The starting design was an antibody Fv directed at CopZ, a copper chaperone from Actinomycetes.

Target sequence: MNTATYKVTGMTCNGCANKVKNLLSELDGVDAVEVDLAAGRATLRASRGIDEARVVETLEEAGYEAARA

Starting design: VH: QVQLVESGGGVVRPGRSLRLSCAASGFTINDFSMNWVRQAPGKGLEWVAYILAKGNYTYYRDSVKGRFTISRDDSKNTLYLQMNSLRTEDTAVYYCARRPKLRHGKPISPGNKEVWGLGTTVTVSS VL: DIVMTQSPLSLSVTPGEPASISCRSSQSLLLGGFLYLLDWYLQKPGHSPQLLIYLASNRDSGVPDRFSGSGSGTEYTLKISRVEAEDVGVYYCMQARHTPRTFGQGTKLEIK

Modelled complex:
Amino acid sequence: MNTATYKVTGMTCNGCANKVKNLLSELDGVDAVEVDLAAGRATLRASRGIDEARVVETLEEAGYEAARA
Amino acid sequence: QVQLVESGGGVVRPGRSLRLSCAASGFTINDFSMNWVRQAPGKGLEWVAYILAKGNYTYYRDSVKGRFTISRDDSKNTLYLQMNSLRTEDTAVYYCARRPKLRHGKPISPGNKEVWGLGTTVTVSS
Amino acid sequence: DIVMTQSPLSLSVTPGEPASISCRSSQSLLLGGFLYLLDWYLQKPGHSPQLLIYLASNRDSGVPDRFSGSGSGTEYTLKISRVEAEDVGVYYCMQARHTPRTFGQGTKLEIK
């Protein structure tokens, strides 16, 4: 079981949090995504391991900054 | 003002190595994701490798994986492409490019736009 | 690898007239229901490429507003409302939805 939390800069409203959830949920191998807007965090669970590079790249392409928390 | 300058190209025989450099000025190279893109004579653009901002996460096209290594040296503000086991199909002009830094809901500011170098030529022939 | 197919591969345009270039991807470039990971580039003769449009429809800083992009899913279009002499060169689409990133084969634009 692989779980990782990322600090995500640039989520300013529930709409942004939902967009981040949708983006990350579509990544290969990601089983669940929880976004905490107030904390600026996204938590991923992935059965086949988390491709951190793909997570960060995906968020950057959408205009958010991300780093492993 | 923001500038990328490639160097290190040349003519080499198959199986040899070259190291390309891309010197950045006007910005901190670690703050941006960076690419190498190549263009064979008379052909289109081909993405080669990508390195993410503020980390060492890298991607490669399959045909160069295991032979090429993208890296950067923050103290020299320089991006590198180490090219080992060169083949004739690697012959191309190699460009380095700074990926724009996007901000959700906002247009790209001039300081965050994409920037390309002028390219350096690699010729692999017997 | 995702194949990007451009049409036409060559285009000859009278100055002041519109031009349209299409790009079709072998798989959808949509991510998260809202993000279209498709960019457009221009390579002028003797120059390195430059970004025109990012995320299907957004102009890069400094790109004239006669350039516009649109599309969804697997089909994308770059339009130039009135072609000028400085617009000559080769136009490429590039997708970033799937690894590795891939370019279309290019569309050469010339002035009649």

Residues of the heavy chain (HC) and light chain (LC) are numbered sequentially, and those without a chain label belong to CopZ. All structures and outcomes here were computed, and none was checked by experiment.

The Fv sat across an acidic, largely helical face. HC Arg99 formed a salt bridge with Glu61, and LC Arg101 with Glu57 and Glu61. On one flank, HC Tyr50, Leu52, Tyr57 and Tyr59 covered the helix from CopZ Glu52 to Glu57. On the other, LC Leu31, Phe34 and Leu35 gathered around CopZ Leu23. Each candidate was built from, and compared with, the incumbent, the best design so far.

## Candidate 1

HC H104V/LC L31I was predicted to boost binding and became the incumbent. HC His104, in CDR-H3, had hydrogen-bonded to Ala62, Gly63 and Tyr64. Valine gave up those bonds in this model but still rested against Gly63 and Tyr64, suggesting that nonpolar contact sufficed. LC Ile31 retained leucine's contacts with Leu23 and Glu26. Neither substitution could be credited alone.

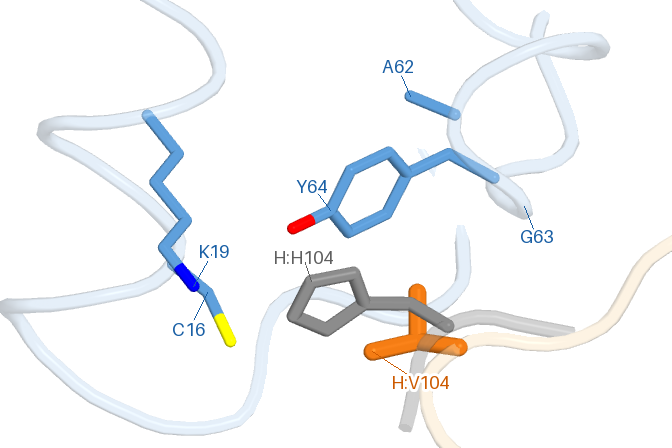
HC H104V near Ala62, Gly63 and Tyr64, with the old side chain gray, the new one orange and target residues blue. Each close-up shows one of several predicted models, with close polar atoms joined by dashes; the text goes by what most predictions agree on, which may be fewer bonds.

## Candidate 2

With HC R99D/R103Q, predicted affinity was far lower, and the complex could not be modelled reliably. HC Arg103 had only grazed Gly63, so the likelier cause was position 99, where an acid replaced the positive partner of Glu61.

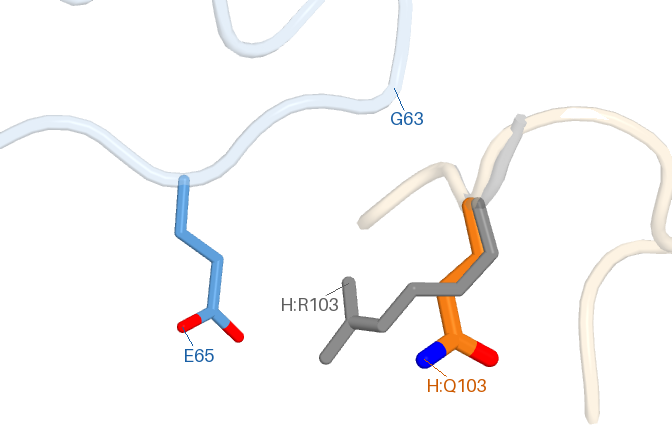
HC R103Q near Gly63 and Glu65.

## Candidate 3

HC V104P/I108P was inferior by the score. Proline at 104 lost hold of Gly63 and Tyr64, while position 108 had no lasting contact before or after. HC Arg103 settled against Gly63, but contacts elsewhere with Glu57, Glu60 and Glu61 disappeared. The prolines may have constrained CDR-H3 into a less suitable shape.

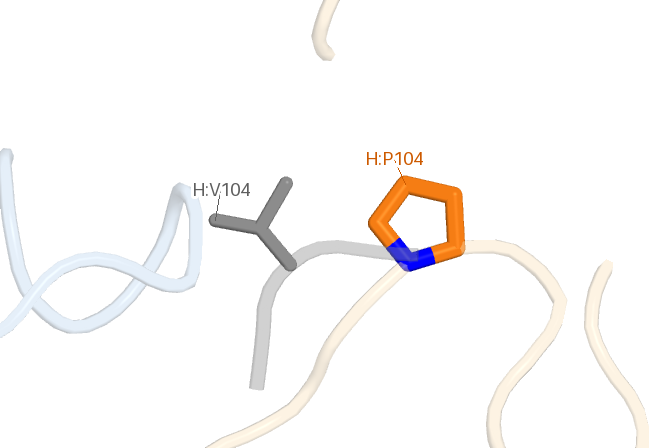
HC V104P, with the old binder laid onto the new pose.

## Candidate 4

HC Y57F/LC G32R was expected to reduce affinity sharply, and no dependable pose emerged. Phenylalanine lacked the hydroxyl with which HC Tyr57 had bonded to Glu52. LC Gly32 had bonded to Glu26 through its backbone, and arginine, despite its complementary charge, may not have fitted that part of CDR-L1. Either change could have been responsible.

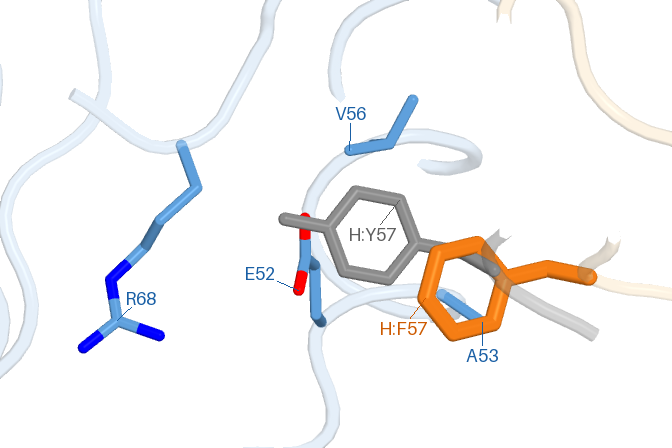
HC Y57F near Glu52, Ala53 and Val56.

## Candidate 5

The modelled interaction became much weaker with LC R97S/R101N, leaving the Fv's placement uncertain. LC Arg97 had made a backbone hydrogen bond to Arg54 while lying near its like charge. Any relief from removing that repulsion was probably outweighed by losing the LC Arg101 salt bridges to Glu57 and Glu61.

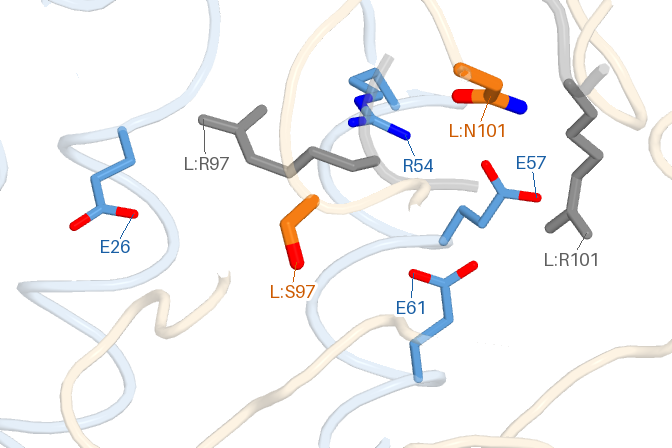
LC R97S/R101N near Glu26, Arg54, Glu57 and Glu61.

## Candidate 6

HC V104P/LC L37F was predicted to diminish binding greatly. Proline merely brushed Ala62 and Gly63, forfeiting valine's contact with Tyr64. LC Phe37 lay against Glu61 as leucine had, but HC Leu102 lost Glu61, LC Leu35 lost Leu23, and LC Ala96 lost its bond to Arg54. A stiffer loop and a bulkier ring may have displaced these residues.

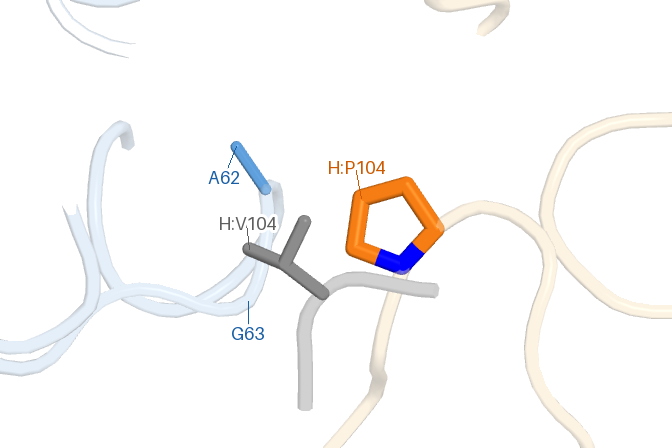
HC V104P near Ala62 and Gly63, with the old binder laid onto the new pose.

## Candidate 7

Predicted affinity was higher for HC S109T/LC A96L, and both substitutions were carried forward. The longer LC Leu96 reached Glu61, although this model lacked alanine's backbone bond to Arg54 and the bridge from LC Arg101 to Glu61. HC position 109 made no persistent contact in either form. Leucine was thus the more plausible contributor, perhaps by covering the glutamate's nonpolar stem.

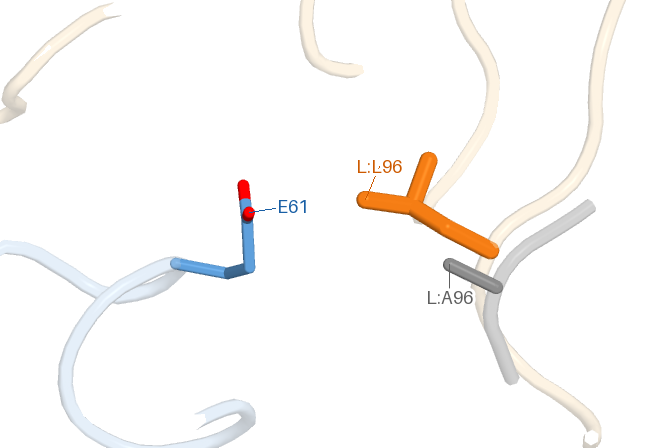
LC A96L beside Glu61.

## Candidate 8

HC P100I/LC T99S was superior by the score and replaced the incumbent. Neither residue at HC position 100 engaged CopZ steadily, and LC Ser99 skimmed Arg54 just as threonine had. The contacts did not explain the gain.

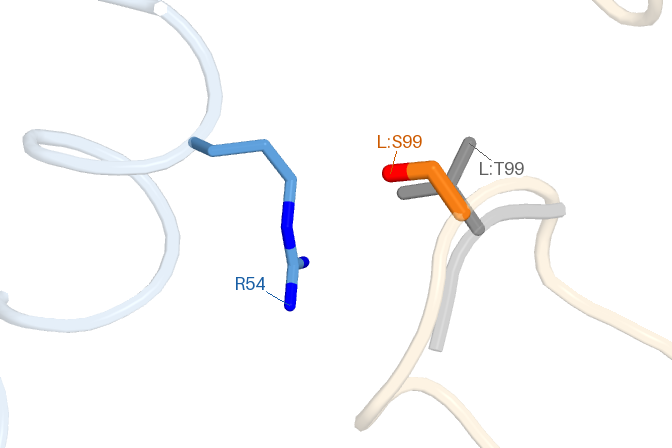
LC T99S near Arg54.

## Candidate 9

HC R99E/LC I31L made the modelled interaction far weaker. HC Glu99 set a negative charge beside Glu61 where a salt bridge had been, and a renewed bridge from LC Arg101 apparently could not compensate. LC Leu31 kept its contacts with Leu23 and Glu26, pointing to the charge reversal as the main cause.

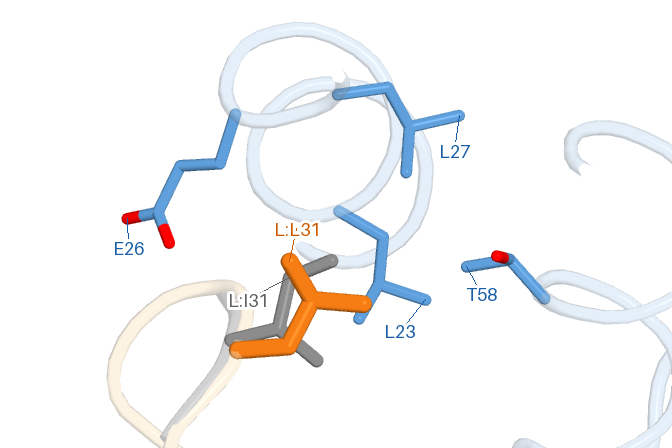
LC I31L near Leu23, Glu26, Leu27 and Thr58.

## Candidate 10

HC Y50N/R99N was expected to reduce affinity. HC Asn50 preserved tyrosine's hydrogen bond to Glu57 but not the ring's close fit against it. HC Asn99 let go of Glu61, which LC Leu37 and LC Arg101 picked up. The loss was milder than with an acid at 99, consistent with removing attraction without adding repulsion.

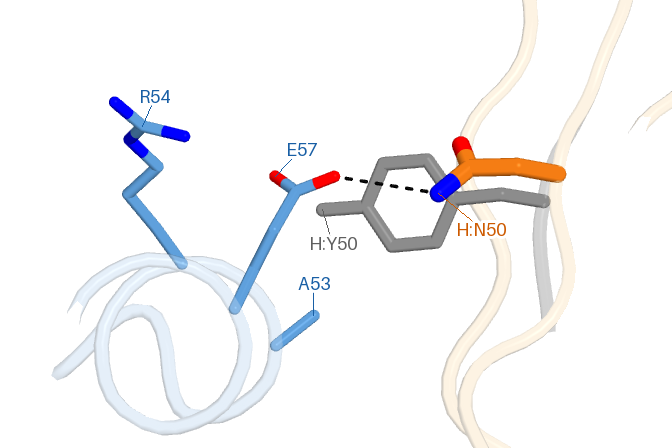
HC Y50N near Ala53, Arg54 and Glu57.

## Candidate 11

For HC V104P/LC I31L, predicted affinity was lower. In this incumbent, HC Val104 shared a backbone hydrogen bond with Gly63. Proline, which has no amide hydrogen, touched Gly10 and Gly63 but lost that bond and the Tyr64 contact. LC position 31 kept its partners, making proline the likelier cause.

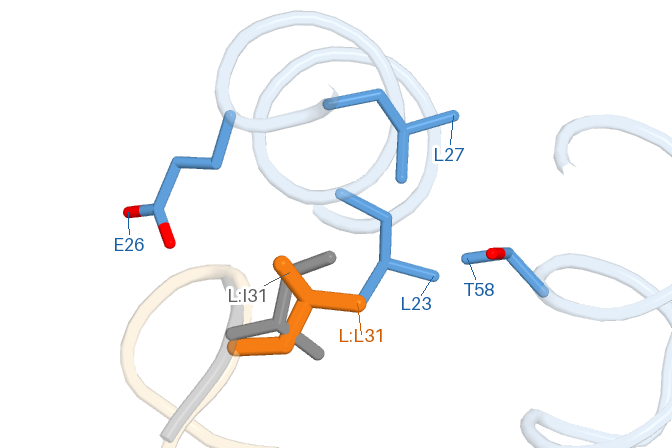
LC I31L beside Leu23 and Glu26.

## Candidate 12

HC L102I/V104I left predicted affinity about the same, and the incumbent stayed. Position 102 exchanged Glu61 for Gly63, while HC Ile104 still met Gly63 and Tyr64, without the backbone bond. This stretch seemed to tolerate exchanges among branched aliphatic residues.

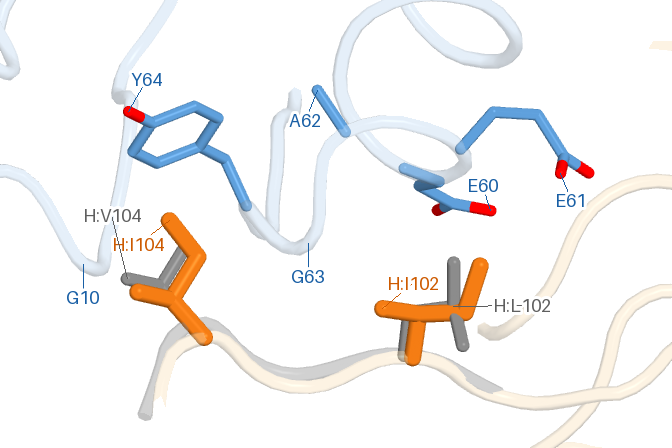
HC L102I/V104I near Glu61, Gly63 and Tyr64.

## Candidate 13

HC Y57N/LC R101E was markedly inferior by the score, and the Fv shifted on CopZ. LC Glu101 turned the salt bridge with Glu57 into a meeting of like charges. HC Asn57 still bonded to Glu52 and touched Ala53, but no longer covered Glu52 and Val56. Both repulsion and the missing ring probably mattered.

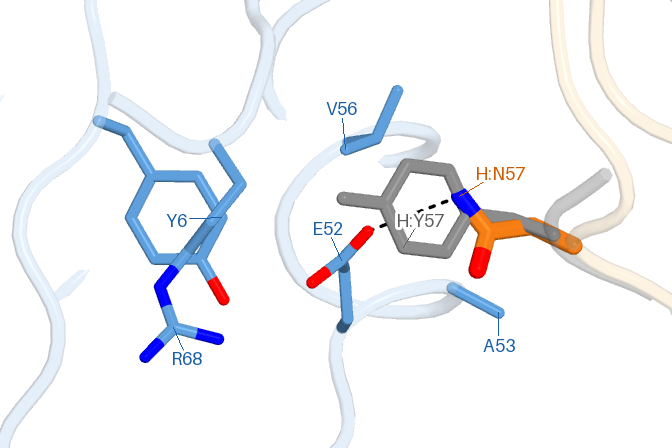
HC Y57N near Glu52, Ala53 and Val56.

## Candidate 14

The modelled interaction was essentially unchanged by LC I31L/R101K, which was not retained. Lysine maintained the bridge to Glu57, and leucine the contacts with Leu23 and Glu26, although LC Arg97 lost a bond to the Glu26 backbone. Positive charge at 101 appeared more important than arginine's particular shape.

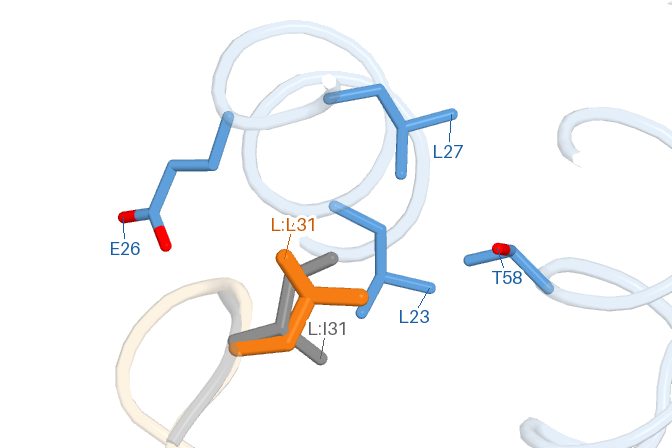
LC I31L with Leu23, Glu26 and Leu27.

## Candidate 15

HC V104P/LC L96A was predicted to diminish binding. Proline stayed against Gly63 and Tyr64 but lost the backbone bond. Alanine kept the backbone bond to Arg54 that LC Leu96 now made, but fell short of Glu61. HC Tyr50 switched its hydrogen bond from Glu57 to Glu60 and HC Tyr59 engaged Glu57, seemingly without offsetting these losses.

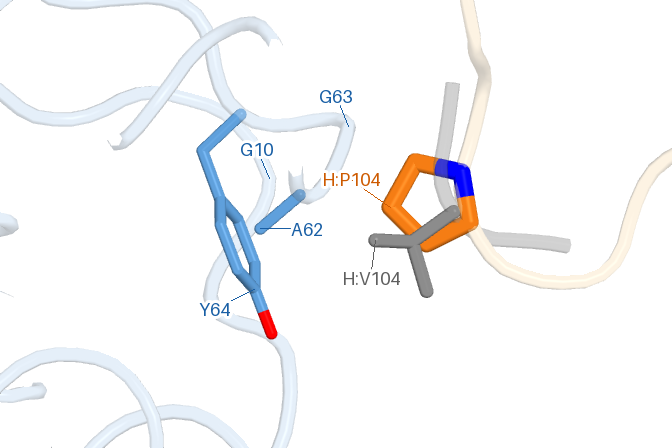
HC V104P near Gly10, Ala62, Gly63 and Tyr64.

## Candidate 16

Predicted affinity was much lower with HC R99K/LC L35Y. Lysine kept the charge but failed to hold Glu61, perhaps lacking arginine's reach. LC Tyr35 added Lys19 to leucine's contacts with Leu23 and Ala62, but LC Phe34 lost Leu23, suggesting crowding. New salt bridges from HC Lys101 to Glu65 and LC Arg101 to Glu61 did not rescue the candidate.

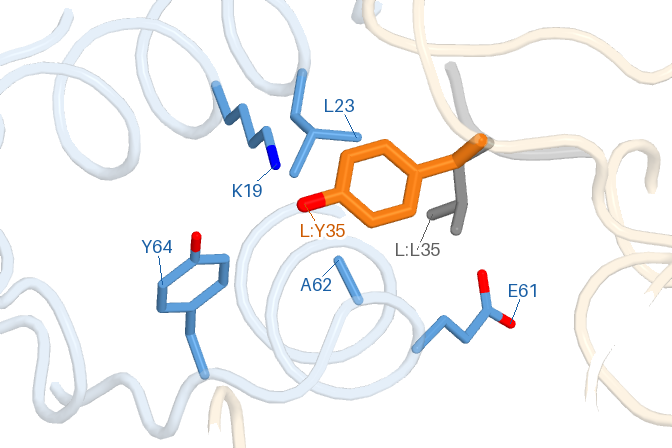
LC L35Y near Lys19, Leu23 and Ala62.

## The final design

Candidate 8 was the best overall, with predicted affinity far higher than at the start. It carried HC P100I/H104V/S109T and LC L31I/A96L/T99S.

Final design: VH: QVQLVESGGGVVRPGRSLRLSCAASGFTINDFSMNWVRQAPGKGLEWVAYILAKGNYTYYRDSVKGRFTISRDDSKNTLYLQMNSLRTEDTAVYYCARRIKLRVGKPITPGNKEVWGLGTTVTVSS VL: DIVMTQSPLSLSVTPGEPASISCRSSQSLLIGGFLYLLDWYLQKPGHSPQLLIYLASNRDSGVPDRFSGSGSGTEYTLKISRVEAEDVGVYYCMQLRHSPRTFGQGTKLEIK

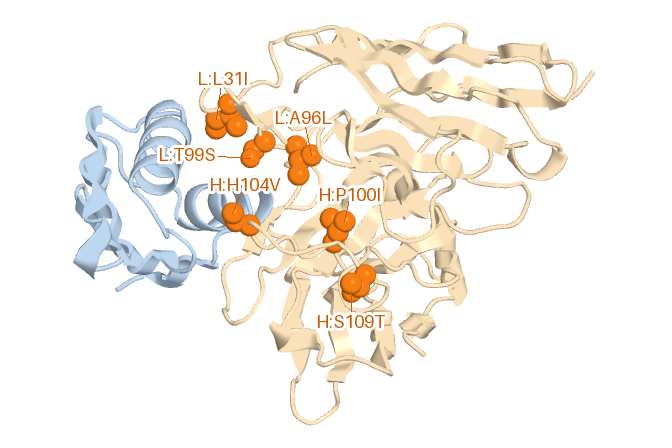
The final complex, with CopZ pale blue, the Fv pale orange and side chains that differ from the start as orange spheres.

Because substitutions came in pairs, the preferences of single positions remained inferences. The predictions favored positive charge facing the acidic helix: arginine at HC 99 for Glu61, and arginine or lysine at LC 101 for Glu57. Alongside, they favored tyrosines at HC 50 and 57, each combining a hydrogen bond with ring contact. Branched aliphatic residues suited the surrounding sites: valine or isoleucine at HC 104 against Gly63 and Tyr64, leucine at LC 96 against Glu61, and isoleucine or leucine at LC 31, which joined LC Phe34 and Leu35 around CopZ Leu23.

The predictions argued most clearly against acidic or neutral replacements at HC 99 and LC 101, and against proline at HC 104. On thinner evidence, they also disfavored lysine at HC 99 and bulkier side chains at LC 32, 35 and 37.